Fitting a minibinder to ribonuclease VapC

This site on ribonuclease VapC from Spirosoma posed a mixed chemical problem: leucine, isoleucine and proline lay beside charged side chains and exposed backbone. A binder had to cover nonpolar surface while leaving polar groups with either a partner or access to water.

Target sequence: MTNPSGLFVDTNALIRLLEGDELVITLLSDRLVYASVITEMEMQCKANQPTEERKLIKSLLNDCIIIELTPQVKLEAIKIRRTTRMKLMDSIVAASARFHGLPIVTGDNAFERVAHLDLILLPPR

Starting minibinder, 77 residues: NEEREQSEILIAALMIYNRFQRAARRLEAGELSAASFNREFDSLMRELRELLARARGPAFRLISEFVSSMLTWKAQQ

Structure prediction before any mutation:
């Protein structure tokens, strides 16, 4: 594992941060936080979300560096999908982290299947 | 600074616990000898205890749980 200045988070890790999970708060302290455009979208797509919750989510996402679905990330995601049988959305998330050399913080052990992905696996709550 | 140090301790601890879980799965599957597992287990435990000595707050609590969980699991083998 390299010792990066930044960490990549999946949607559930970012939700745990929003909910005040002490482990995630400590883990991400004093670091740049990266997320996929998929996570940016997923957190804002929930119907009937209260206005105050939506404001909190936007504020949190504004503090993140959002990795876009560039041609390079897209090609990486296709490779991951083909080699792992992961769902396409998960492949895009993994590709965003792997292409940029960022360790991914996740509670989902499915990411163990992705070769050359630096994985920081969160224990269950 | 201390916040960054505790984050680094947490990352290291999470990776050590994942290595333990993988080794335990391999032992249970017959893919790793008991002798090889015991050597890896002892090494992982030493690393965790070194981190525990430097850990504070949430990191301390998590690493304490990992040590306890690993010892309990080992005793049942």
């Amino acid at each position: 594992m390299t010792n990066p200045s930044g960490l990549f988070v999946d949607t559930n890790a970012l939700i745990r941060l929003l909910e005040g999970d002490e482990l995630v708060i400590t883990l991400l302290s004093d670091r740049l936080v990266y997320a996929s455009v998929i996570t940016e979208m997923e957190m804002q797509c929930k119907a009937n979300q209260p206005t105050e919750e939506r404001k909190l989510i936007k504020s949190l996402l504004n503090d993140c560096i959002i990795i876009e679905l560039t041609p390079q990330v897209k090609l990486e995601a296709i490779k991951i999908r083909r080699t792992t049988r992961m769902k396409l959305m998960d492949s895009i998330v993994a590709a965003s982290a792997r292409f940029h050399g960022l360790p991914i913080v996740t509670g989902d052990n499915a990411f163990e299947r992705v070769a050359h992905l630096d994985l920081i696996l969160l224990p269950p709550r | 600074n201390e916040e960054r140090e505790q984050s680094e301790i947490l990352i290291a601890a999470l990776m050590i616990y994942n290595r333990f879980q993988r080794a335990a799965r391999r032992l249970e599957a017959g893919e790793l000898s008991a002798a090889s597992f015991n050597r890896e287990f002892d090494s992982l435990m030493r690393e965790l205890r070194e981190l525990l000595a430097r850990a504070r707050g949430p990191a301390f609590r998590l690493i304490s749980e990992f040590v306890s969980s690993m010892l309990t699991w080992k005793a049942q083998q």

Every structure and binding outcome here was predicted, and nothing was measured. Each trial edited the best binder so far, called the baseline, and was compared with it.

Trial 1 changed L to H at position 10 and L to W at position 62. In the binder's first helix, L10 rested against target L23, T26 and L27, while L62, in its third helix, met target L23. The calculation strongly disfavored the pair. No reliable binding arrangement emerged, perhaps because polar histidine, bulky tryptophan or both fitted this leucine patch poorly.

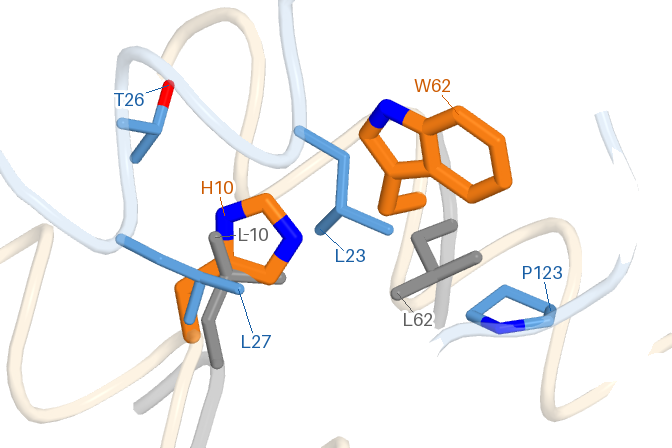
L to H at position 10 and L to W at position 62, with old side chains gray, new ones orange, and target L23, T26, L27 and P123 blue. Here and below, any dashes link polar atoms that lie close in one sampled model; the text counts only contacts that most of the models share.

Trial 2 changed N to S at position 1 and E to D at position 8. The asparagine had hydrogen-bonded to target D30, and the glutamate had only grazed target R31. These edits were expected to enhance affinity and entered the baseline. Serine kept the hydrogen bond, aspartate formed a salt bridge with target R31, and binder N18 gained a hydrogen bond to target E112. The shorter acid may have placed its charge better, though neither edit was tested alone.

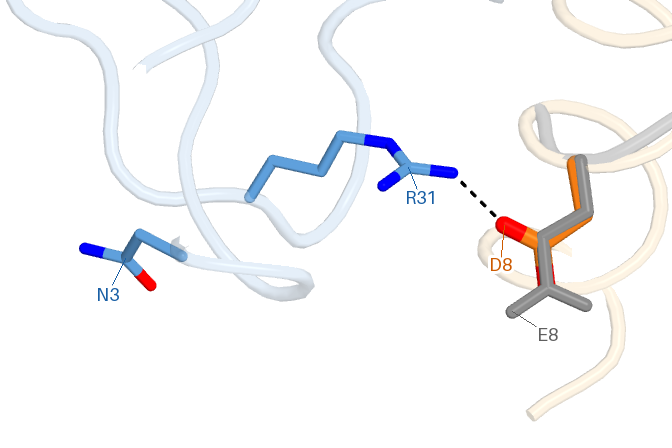
E to D at position 8, with target N3 and R31.

Trial 3 combined E to P at position 3, which had brushed target S29, with I to L at position 11, which had packed against target L7, L27 and I120. The result was disfavored by the calculation. Leucine traded target L7 for P4, and proline made little contact. Proline may have disturbed the helix, but its effect could not be separated from the repacking.

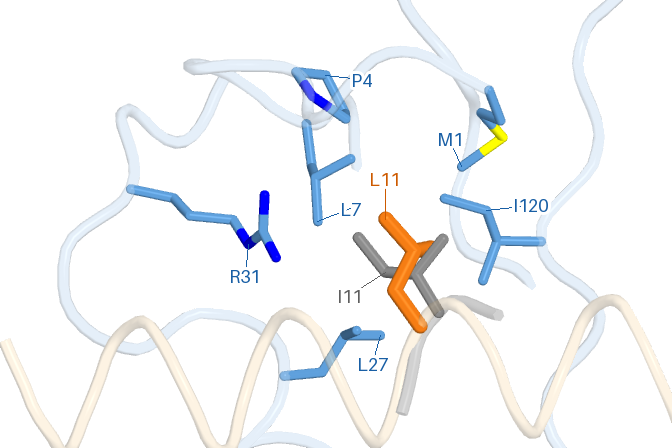
I to L at position 11, with target P4, L7, L27 and I120.

Trial 4 changed S to I at position 1 and R to K at position 25, which had respectively hydrogen-bonded to target D30 and formed a salt bridge with target E112. This was expected to reduce affinity greatly. Neither replacement held a lasting contact. Isoleucine's side chain cannot hydrogen-bond, and lysine may have lacked arginine's reach.

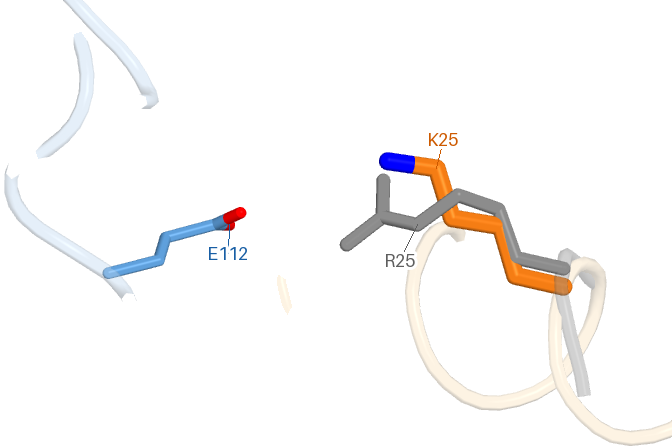
R to K at position 25, with target E112.

Trial 5 changed R to M at position 4 and I to D at position 11. The arginine had bonded to the backbone of target P4 and lain against D30 and the like-charged R31; the isoleucine had covered target L7, L27 and I120. The calculation heavily disfavored this design. It could not be placed with confidence, plausibly because burying a charge among nonpolar groups is costly.

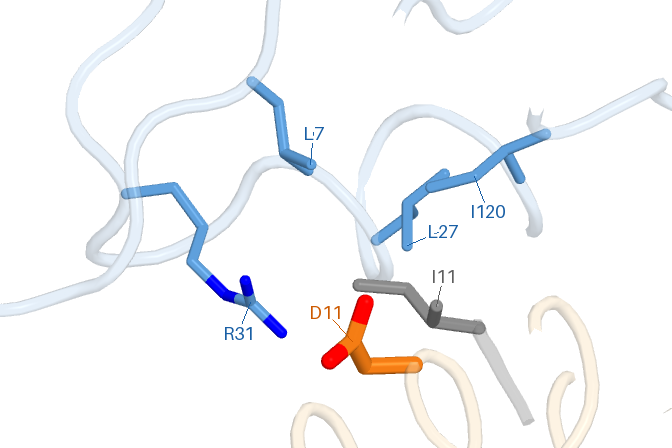
I to D at position 11, with target L7, L27, R31 and I120.

Trial 6 started from those same contacts, changing R to E at position 4 and I to T at position 11. The edits were expected to reduce affinity sharply. Glutamate scarcely reached the target, while threonine hydrogen-bonded to target R31 and kept only I120 of the nonpolar partners. Lost packing may have contributed, as may repulsion between binder E3 and target D30, now close together.

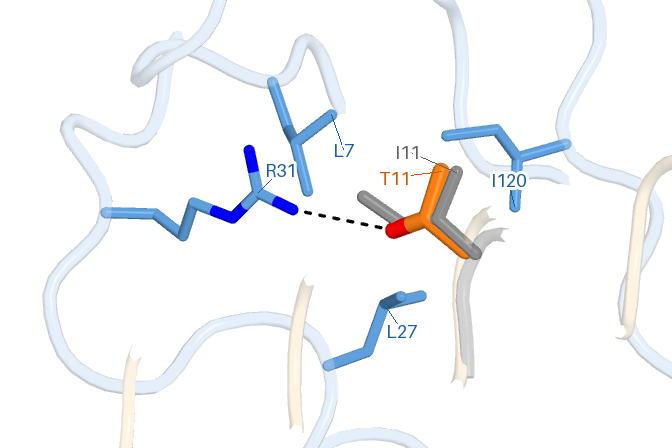
I to T at position 11, with target L7, L27, R31 and I120.

Trial 7 changed S to M at position 7 and L to W at position 10. The serine had sat against target L27, hydrogen-bonding to its backbone and to R31, and the leucine had covered target L23, T26 and L27. The pair was strongly disfavored by the calculation. No dependable complex formed, suggesting that larger side chains crowded this closely fitted stretch.

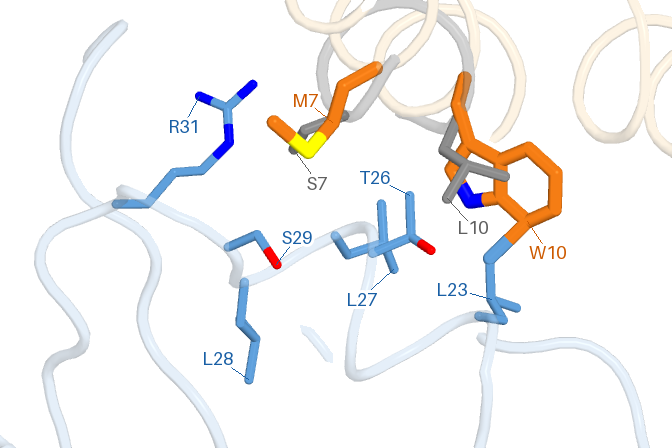
S to M at position 7 and L to W at position 10, with target L23, T26, L27 and R31.

Trial 8 changed L to I at position 14, which had touched target L27, I120 and P123, and L to M at position 62, which had touched target L23. Predicted affinity was about the same, so the baseline stood. Isoleucine lost target P123, but binder F66 picked it up, and methionine added target E22. Binder N18 moved its hydrogen bond from target E112 to the L121 backbone. Gains and losses apparently balanced.

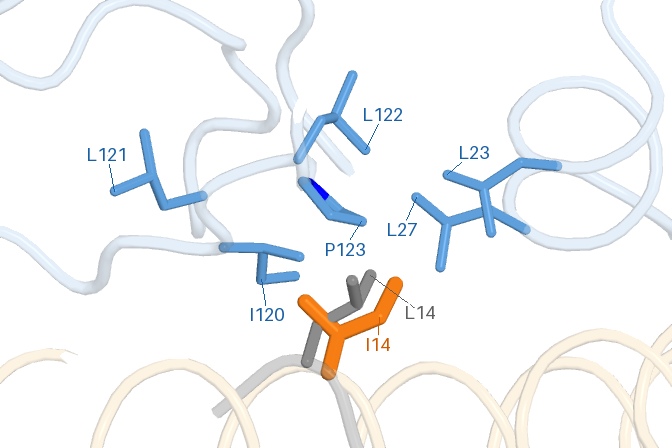
L to I at position 14, with target L27, I120 and P123.

Trial 9 paired R to K at position 4, previously contacting target P4, D30 and R31, with L to F at position 14, previously contacting target L27, I120 and P123. The calculation showed no clear preference, and neither edit was kept. Lysine lost the backbone bond, phenylalanine touched only target I120, and binder N18 and R25 let go of target E112. New contacts with target P4, D118 and L119 may have compensated.

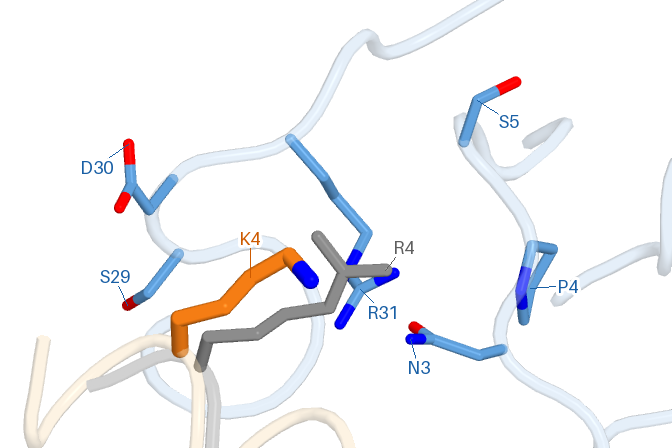
R to K at position 4, with target P4, D30 and R31.

Trial 10 changed S to A at position 1, the hydrogen-bond partner of target D30, and L to K at position 62, which had leaned on target L23. Together they were expected to reduce affinity markedly. Alanine lost that bond, and binder R4 and N18 lost theirs to target P4 and E112. Lysine still met target L23, but its charge probably suited that surface less well.

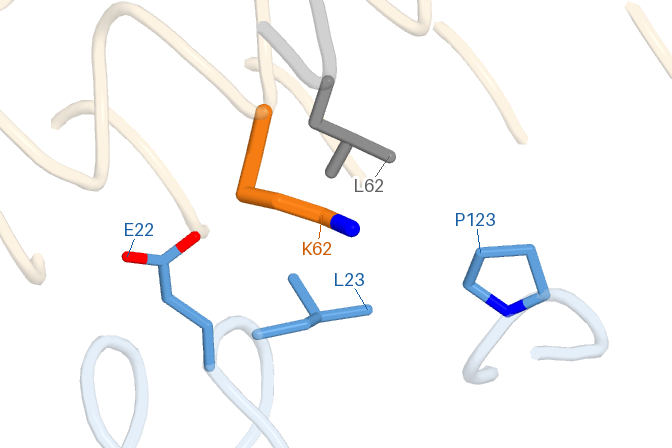
L to K at position 62, with target E22, L23 and P123.

Trial 11 changed I to L at position 11 and M to R at position 15. The isoleucine had covered target L7, L27 and I120, while the methionine had merely skimmed target L119. The calculation favored this design, which became the baseline. Leucine retained target L27 and I120, and arginine lay along I120 while forming a salt bridge with target D118. Binder S7 gained hydrogen bonds, and binder Y17 reached target P123. Arginine's long stem and charged tip plausibly suited this boundary between nonpolar and acidic surface, although the gain belonged to the pair.

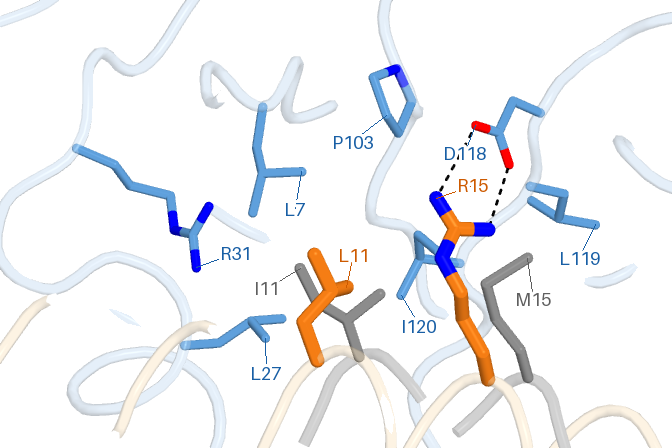
I to L at position 11 and M to R at position 15, with target L27, D118, L119 and I120.

Trial 12 changed D to E at position 8, the salt-bridge partner of target R31, and R to L at position 22, which had hardly reached target E112. Expected affinity was essentially unchanged, and the baseline stayed. Glutamate kept the bridge, and leucine made no lasting contact. In this setting, either acid seemed able to serve.

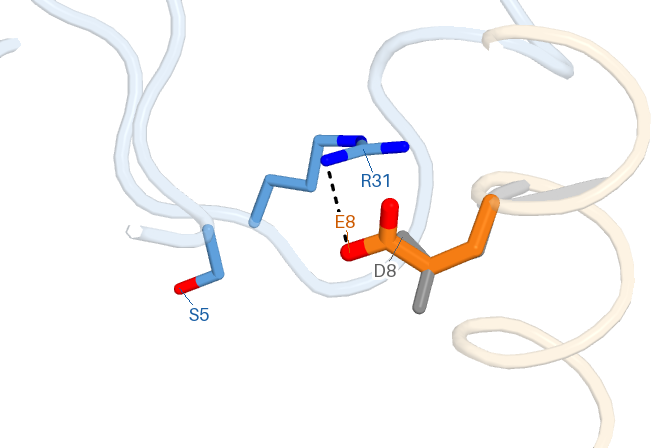
D to E at position 8, with target S5 and R31.

Trial 13 changed Y to K at position 17 and R to S at position 25. The tyrosine had rested on target P123, and the arginine had paired with target E112. The edits were expected to reduce affinity. Both contacts vanished, as did binder N18's bond to the target L121 backbone. Since trial 9 had tolerated losing the same salt bridge, that loss alone might not explain the outcome.

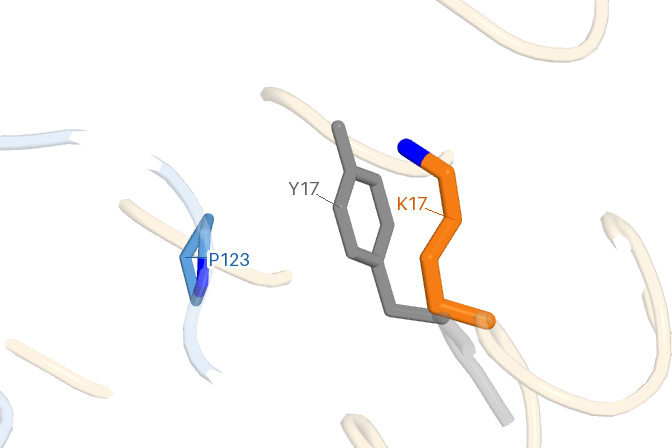
Y to K at position 17, with target P123.

Trial 14 changed L to I at position 11, which had touched target L27 and I120, and E to K at position 28, which had no stable partner. The calculation disfavored the combination. Isoleucine added target P4 and L7, while lysine stayed unengaged. Binder S7 lost some hydrogen bonds and binder R15 left target I120, but packing grew elsewhere, so the contacts gave no clear explanation.

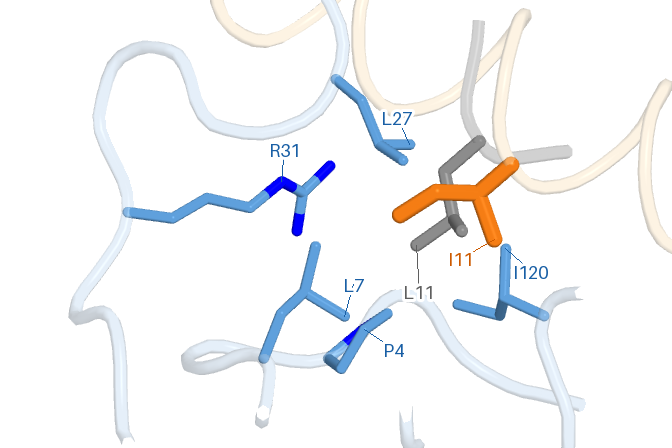
L to I at position 11, with target P4, L7, L27 and I120.

Trial 15 changed D to Y at position 8, which had paired with target R31, and A to I at position 59, which had grazed target T26. This was expected to reduce affinity. Isoleucine settled against target T26, but the salt bridge disappeared and binder S1 and R4 released target D30. The added packing probably could not repay those losses.

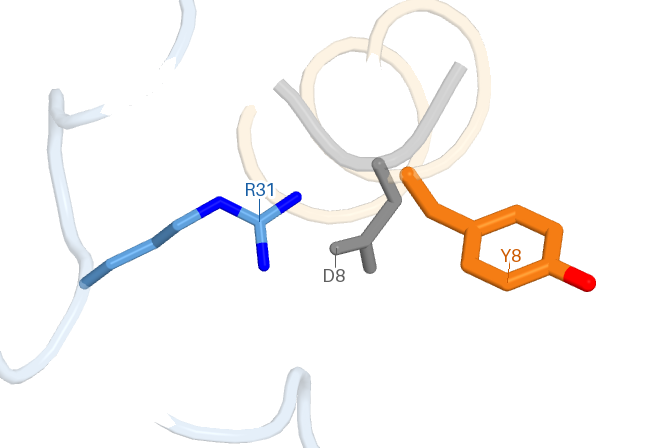
D to Y at position 8, with target R31.

Trial 16 changed S to D at position 7 and L to M at position 14. The serine had hydrogen-bonded to target R31 and the T26 and L27 backbone, and the leucine had touched target I120. The calculation strongly disfavored these edits. Methionine added target L23 and L122, but aspartate lost the bonds to the target backbone and sat near target D30. Repulsion there was a likely cause, and binder contacts with target D30 and P123 also fell away.

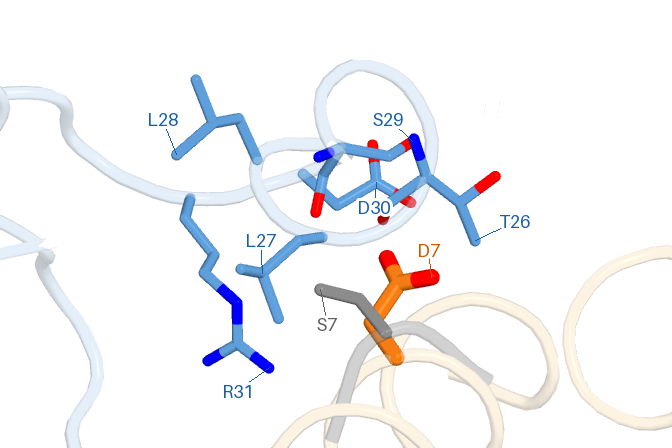
S to D at position 7, with target T26, L27, S29, D30 and R31.

The best design came from trial 11 and was expected to enhance affinity greatly over the start. It carried N to S at position 1, E to D at position 8, I to L at position 11 and M to R at position 15.

Final sequence: SEEREQSDILLAALRIYNRFQRAARRLEAGELSAASFNREFDSLMRELRELLARARGPAFRLISEFVSSMLTWKAQQ

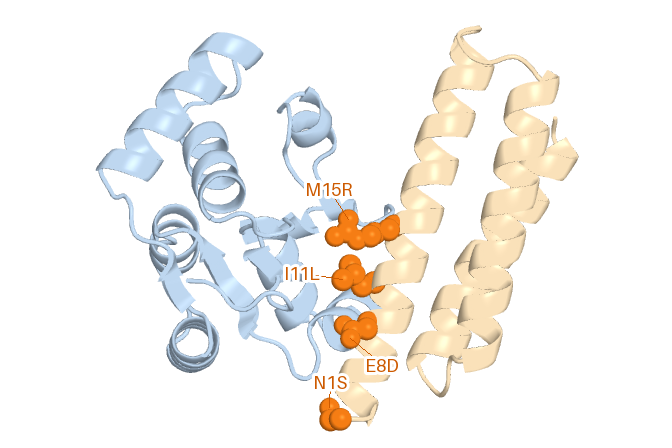
The final complex, with the target pale blue, the binder pale orange and side chains differing from the start as orange spheres.

Overall, the predictions favored medium-sized nonpolar side chains at binder positions 10, 11, 14 and 62, covering target L23, L27 and I120, with some latitude at 14 and 62. Around that core they favored serine at 7 against the target backbone, a hydrogen-bonding residue at 1 for target D30, an acid at 8 for target R31, and arginines at 15 and 25 for target D118 and E112. Binder R4, Y17 and N18 supported the modelled interface at target D30, P123 and L121 respectively, while the unedited binder P58 and R61 met target E22.

Because edits came in pairs, these preferences remained inferences. The calculation disfavored designs that put polar or charged groups at positions 10, 11 or 62, tryptophan at 10 or 62, or a larger or acidic residue at 7.